Shaping a nanobody against ferrous iron transport protein A

Arginine and leucine ask different things of a binding partner: one offers a positive charge and hydrogen bonds, the other a greasy surface to bury. This site on ferrous iron transport protein A from Agrococcus places both kinds of residue close together, so a binder has to fit its polar and nonpolar groups into the same small area. Nothing here has been tested at the bench; all structures and effects on binding are computed.

Target sequence: MAIMSSTQRGTAPRAAHVATRRVRDDLWRVVSASGLALGYIARVEGPGGPAFESRRLLPGGTTLLPIGRGWSLDDALACFTGP

Starting nanobody (VHH): EVQLVESGGGLVQPGGSLRLSCAASGRTFSINNMAWFRQAPGQEREFVAGIRWSGGSTLYADSVRGRFTNSRDNSKNTLYLQMNSLRAEDTAVYYCAASESDLLQDLLLKELADYWGQGTLVTVSS

Predicted structure:
Amino acid sequence: MAIMSSTQRGTAPRAAHVATRRVRDDLWRVVSASGLALGYIARVEGPGGPAFESRRLLPGGTTLLPIGRGWSLDDALACFTGP
Amino acid sequence: EVQLVESGGGLVQPGGSLRLSCAASGRTFSINNMAWFRQAPGQEREFVAGIRWSGGSTLYADSVRGRFTNSRDNSKNTLYLQMNSLRAEDTAVYYCAASESDLLQDLLLKELADYWGQGTLVTVSS
Repeated sequence: MAIMSSTQRGTAPRAAHVATRRVRDDLWRVVSASGLALGYIARVEGPGGPAFESRRLLPGGTTLLPIGRGWSLDDALACFTGP
Repeated sequence: EVQLVESGGGLVQPGGSLRLSCAASGRTFSINNMAWFRQAPGQEREFVAGIRWSGGSTLYADSVRGRFTNSRDNSKNTLYLQMNSLRAEDTAVYYCAASESDLLQDLLLKELADYWGQGTLVTVSS
């Protein structure tokens, strides 16, 4: 059940075959297993302190849509593996 | 070091055409992607059109798709933007940007451009 209790990873877990690549101090590219850009995660300042905002790149376009926030990079990455 | 110099801006009537140029010099072999951005007064700088230098893959903002065409001349290290059917809302300073990134899509984010030109003004007015 609690298999993640001892994780030391501050970077992308590979849930649902997505990964991050850090492209700036406060910006990560989210990629599929094939290397396709799915979007970006940015560290932003929020009401409760720093947060990570997930921005999905809409298919076939140039639009980045905010799709969620998390308190960690891993939480924000989960936005790209949803239903 | 890479330098980018835009030219071709000017005054044009609605419905008219202009062709912008961006000449790249210096260590240009390291450039993988180039793009045009624009900034109207009081607005954020926005992506207009991008091109992968090798292979010619392109991206266009929806607001310009079908009216603007990116192209390149590798022998001159020059990016062109052919702008047709110009409208008043196209009035802006147009900037050339370049990146060494392995993905063209990084240039959708102005923060990921490695090099910028100084800009060329396009005014669309009767």

Residues are numbered sequentially along each chain, without an antibody numbering scheme. Every mutation is in the binder, and each design is built on and compared with the parent, the best sequence so far. Initially, most contacts come from the binder's CDR3 loop.

The first design makes L108A in CDR3, where leucine rests against target L57 and T62. Set against the parent, the variant is predicted to be a roughly equivalent binder. Alanine keeps T62 and loses L57, while binder L59 picks up target G61, perhaps compensating. The parent stays.

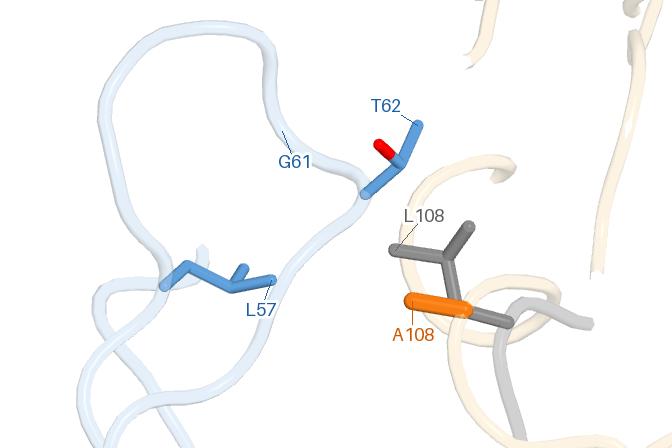
L108A near target L57, G61 and T62, with the old side chain gray, the new one orange and target residues blue. Throughout, dashed lines are the polar contacts of just the one model drawn; some don't hold up in repeat predictions, and the text doesn't count them.

L112W replaces a CDR3 leucine lying against target V23, R24 and L27. The takeaway is that predicted binding deteriorates. The variant cannot be placed reliably, possibly because tryptophan is too bulky for this spot.

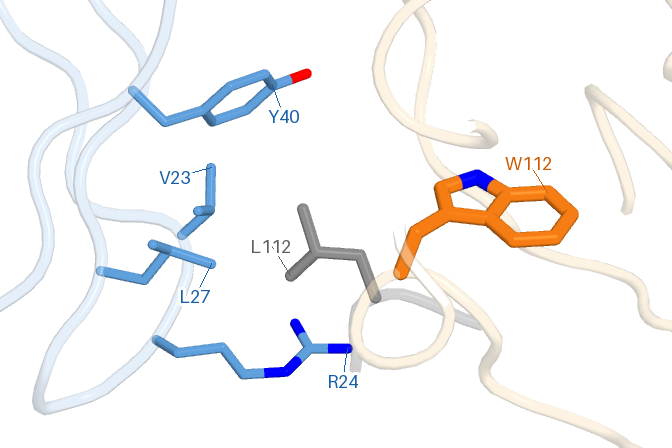
L112W overlaid on the parent's pose, with target V23, R24, L27 and Y40.

The binder is next changed by L59T, at a CDR2 leucine that only grazes target T62. What follows is a predicted impairment, with no dependable binding arrangement. So marginal a contact does not explain the loss.

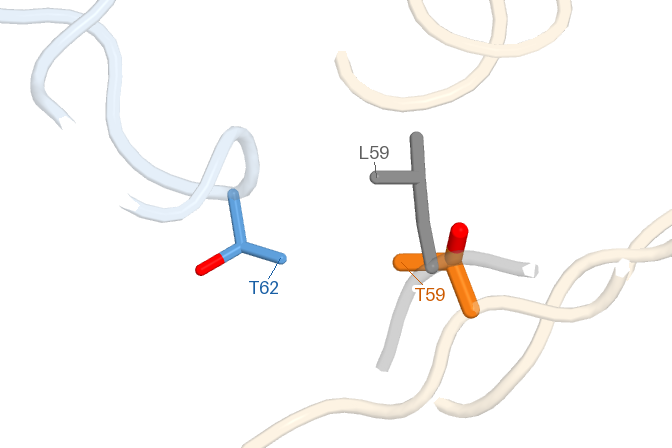
L59T beside target T62.

D106W removes a CDR3 aspartate that forms a salt bridge with target R29 and hydrogen bonds with target Y40, including through the backbone. Modeling suggests that the binder loses affinity. Its placement becomes uncertain, plausibly because tryptophan cannot pair with the arginine's charge.

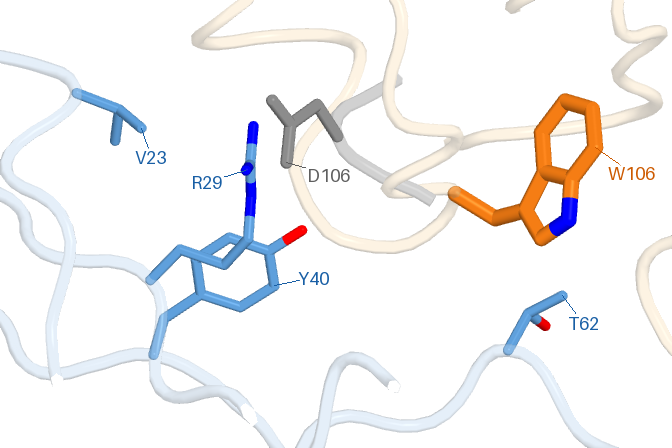
D106W overlaid on the parent's pose, with target V23, R29, Y40 and T62.

D106Y changes the same aspartate, together with A113V at a CDR3 alanine that brushes target R24. The pair is predicted to hurt binding, and no trustworthy complex emerges. The missing charge is again a suspect, though valine may contribute.

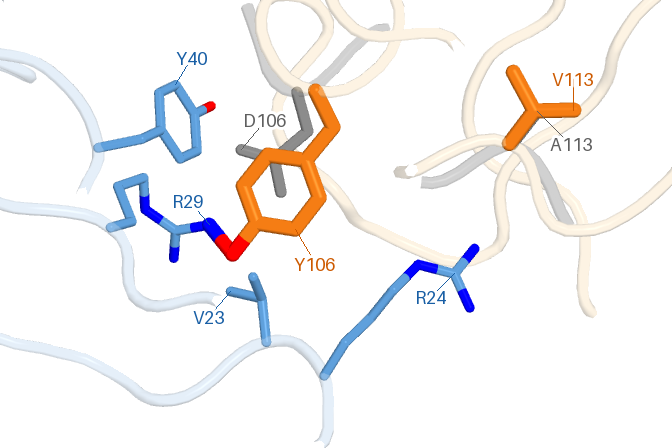
D106Y and A113V with target V23, R24, R29 and Y40.

L103Y alters a CDR3 leucine that leans on target R29. With this mutation, affinity will probably increase greatly. Tyrosine keeps R29, reaches target V31, G35 and A37, and hydrogen bonds to the G35 backbone. A broad ring with a polar tip seems to suit this strand and loop, although binder L108 loses target L57. This design becomes the parent.

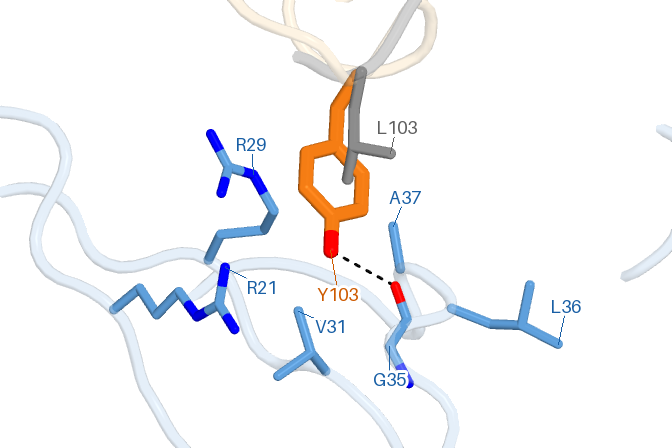
L103Y among target R21, R29, V31, G35, L36 and A37.

L109N replaces a CDR3 leucine nestled against target L27, Y40 and L64. The variant is predicted to be a much weaker binder than the parent. Asparagine hydrogen bonds to target R55 but gives up L64, and binder Y103 loses target V31 and its bond to G35. A new polar contact apparently cannot repay the lost nonpolar coverage.

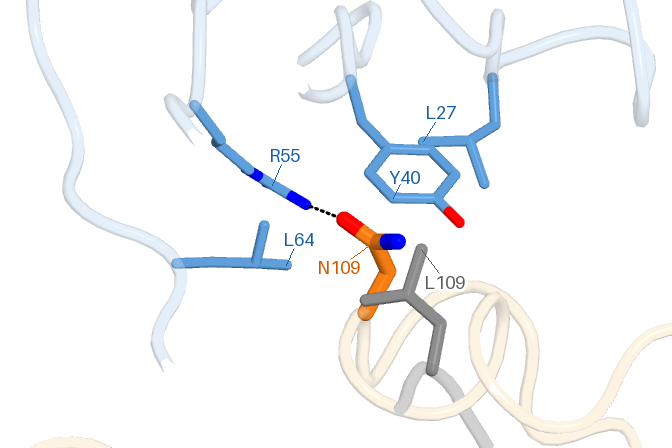
L109N with target L27, Y40, R55 and L64.

D106E lengthens the acid that holds target R29 and Y40, while L112G strips the side chain lying on target V23, R24 and L27. The takeaway from the model is that binding deteriorates. Glutamate preserves the salt bridge but not the backbone bond to Y40, and glycine hardly reaches the target. Either could be responsible.

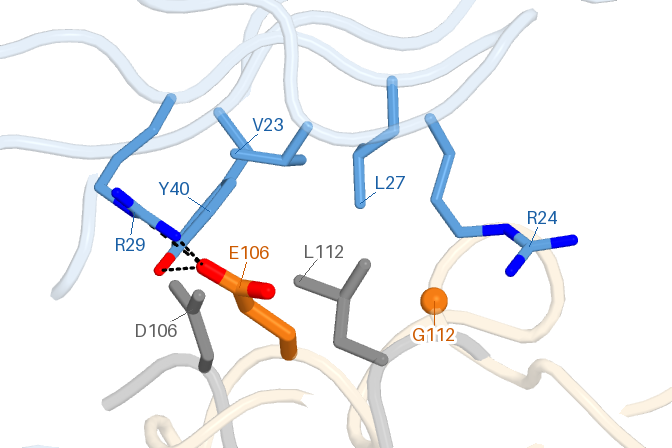
D106E and L112G with target V23, R24, L27, R29 and Y40.

The binder now takes L59A, at a leucine contacting target T62, and Y103W, at the tyrosine spanning target R29 to A37. Severe impairment is predicted, and the complex is no longer well defined. Tryptophan lacks tyrosine's hydroxyl, but position 59 has already proved sensitive, so the cause is unresolved.

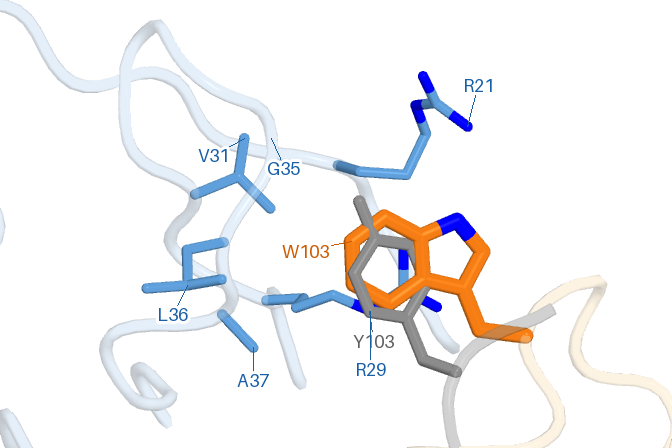
Y103W among target R21, R29, V31, G35, L36 and A37.

L112F enlarges the leucine against target V23, R24 and L27, and D114R reverses a CDR3 charge paired with R24. Modeling suggests a large loss of affinity, with no reliable placement. Crowding by the ring and repulsion between arginines are both plausible.

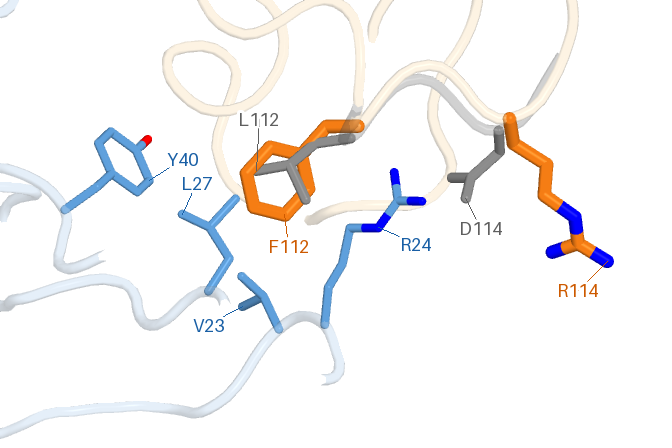
L112F and D114R with target V23, R24, L27 and Y40.

L112V shortens that same leucine, which also has a backbone hydrogen bond to target R24. The change is predicted to help binding. Valine keeps the bond but sheds the packing, while binder D106 settles against target V23 and Y40, and binder Y103 loses target V31 and its G35 bond. These contacts do not clearly explain the gain; a compact side chain may let the loop sit better. L112V is carried forward.

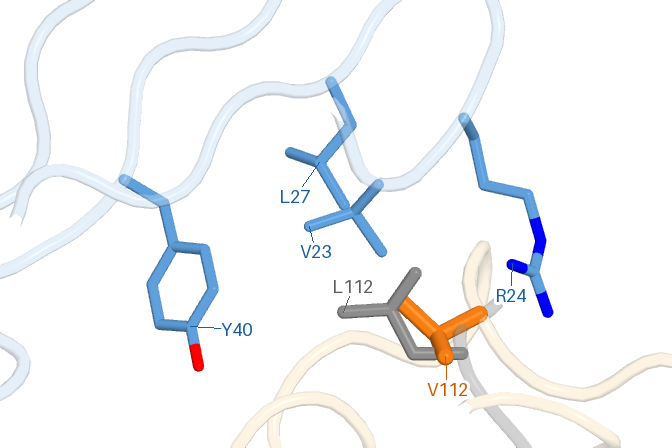
L112V with target V23, R24, L27 and Y40.

L108I and L109Y change neighboring leucines, the former touching target T62 and the latter target L27, Y40 and L64. With both, affinity will probably increase. Isoleucine adds L64, while tyrosine keeps the leucine's partners and hydrogen bonds to target R55. Framework R65 of the binder also reaches the target G60 backbone. Adding polarity without sacrificing packing may be the advantage, though neither mutation is tested alone. Both enter the parent.

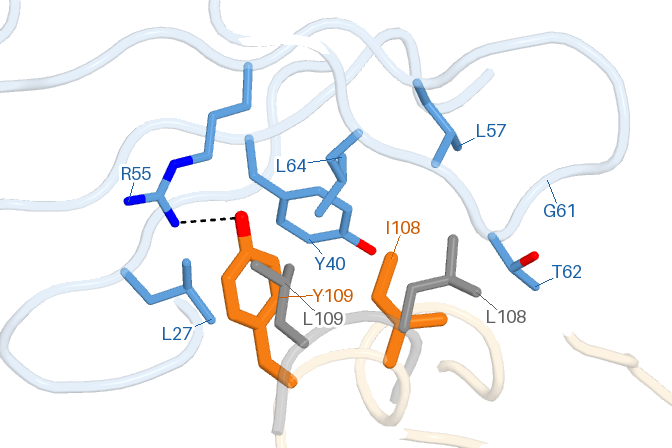
L109Y and L108I with target L27, Y40, R55, L57, G61, T62 and L64.

Y109P replaces that new tyrosine, alongside V112T at the valine touching target R24. Against the parent, this variant is a far weaker binder in the model. Proline keeps the nonpolar partners but loses the R55 bond, threonine holds R24 only through the backbone, and framework bonds to target G60 and T63 disappear. Proline may distort the loop, but threonine could share the blame.

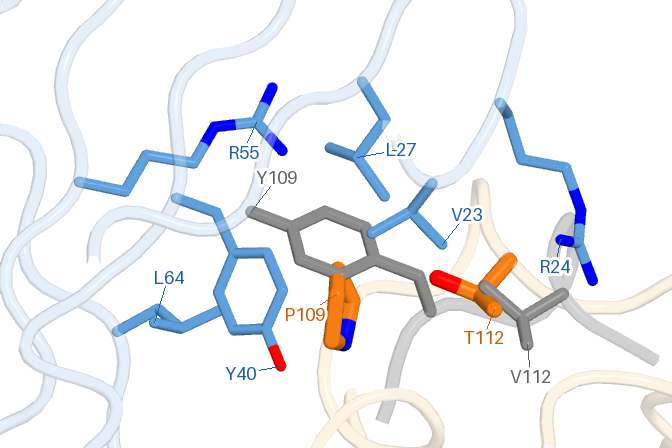
Y109P and V112T with target V23, R24, L27, Y40, R55 and L64.

D106L swaps the aspartate contacting target V23, R29 and Y40 for a nonpolar residue of similar size. Here the takeaway is that computed binding deteriorates sharply. No convincing complex forms, which suggests that the acidic group matters more than filling the space.

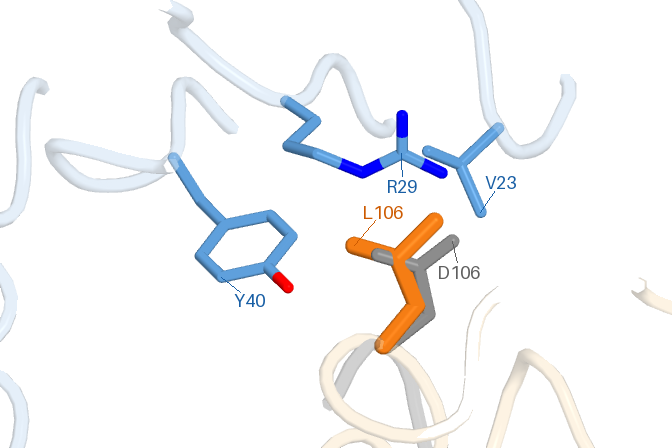
D106L overlaid on the parent's pose, with target V23, R29 and Y40.

The binder is changed by I108R, where isoleucine sits against target T62 and L64. Heavy impairment is expected to follow, and the binding geometry becomes uncertain. A long, positive side chain is probably ill suited to this uncharged patch on an arginine-rich target.

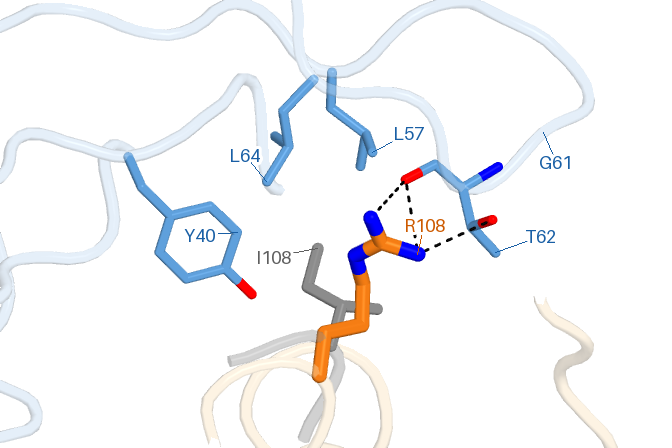
I108R with target Y40, L57, G61, T62 and L64.

Q105E alters a CDR3 glutamine contacting target Y40, L57 and G61, and D114E lengthens the aspartate paired with target R24. Modeling suggests that the binder gains affinity. E105 keeps L57 and the backbone bond to Y40 but loses G61, and E114 makes no lasting contact. Meanwhile, binder Y103 regains target V31 and its G35 bond. That recovery or the added negative charge may help, but neither mutation can be credited alone. Both are kept.

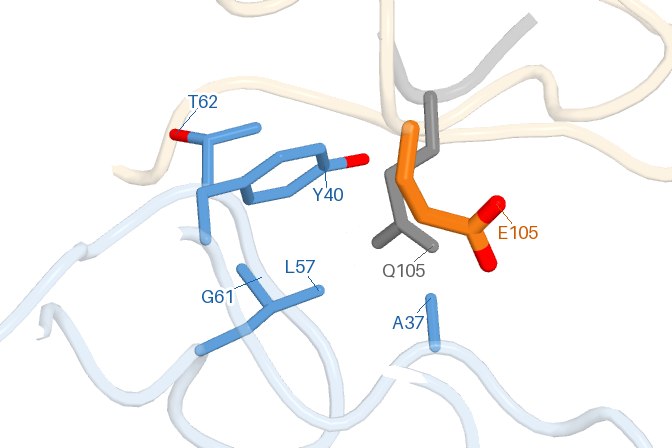
Q105E with target A37, Y40, L57, G61 and T62.

Y109E replaces the tyrosine contacting target L27, Y40, R55 and L64, while V112M extends a valine that now only skims target V23, R24 and L27. The pair is predicted to hurt binding badly. Methionine reaches V23 and R24, but glutamate retains just a glancing touch on L64. Losing the ring's packing is the likelier cause, although the two effects are not separated.

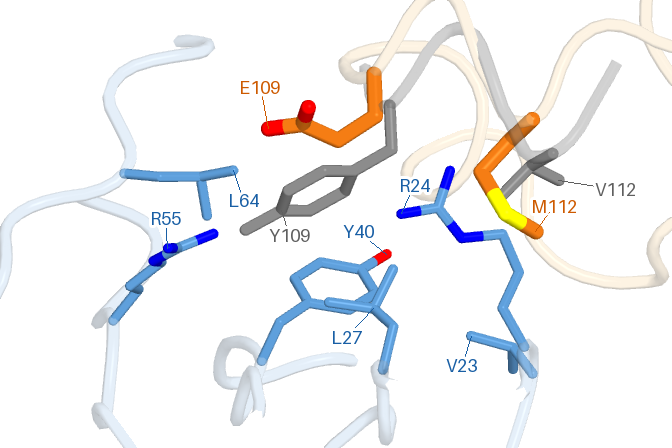
Y109E and V112M with target V23, R24, L27, Y40, R55 and L64.

The best design overall carries L103Y, Q105E, L108I, L109Y, L112V and D114E. It is predicted to bind far better than the starting nanobody, with a confidently modeled interface.

Final sequence: EVQLVESGGGLVQPGGSLRLSCAASGRTFSINNMAWFRQAPGQEREFVAGIRWSGGSTLYADSVRGRFTNSRDNSKNTLYLQMNSLRAEDTAVYYCAASESDYLEDLIYKEVAEYWGQGTLVTVSS

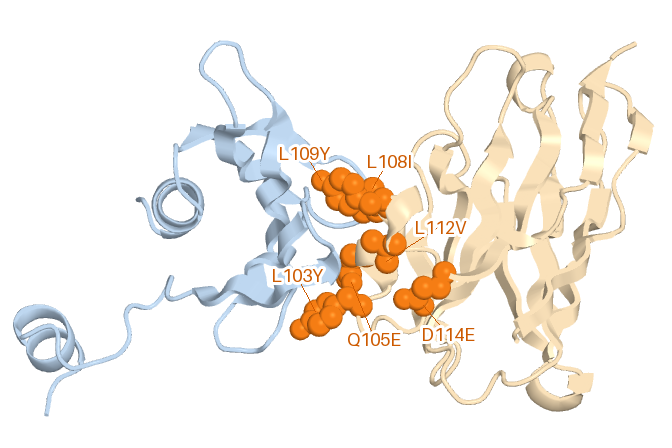
The final complex, with the target pale blue, the binder pale orange and side chains that differ from the start as orange spheres.

For this target, the predictions favor a CDR3 with an acid flanked by tyrosines. Binder D106 pairs with target R29 and hydrogen bonds to Y40. Binder Y103 covers target R29, V31 and A37 and bonds to the G35 backbone, while binder Y109 covers target L27, Y40 and L64 and bonds to R55. Binder E105 and E111 add backbone bonds to target Y40 and R24, respectively. Position 108 favors a nonpolar residue, and 112 a compact one such as valine. Outside CDR3, binder F47, L59, D62 and R65 hold the target loop from G60 to T63.

The predictions argue against removing the acid at 106, shrinking L59, or placing a small polar residue at 109, a large ring at 112 or arginine at 108. Negative charge appears useful where it meets an arginine directly, but not at the expense of covering the target's nonpolar surface.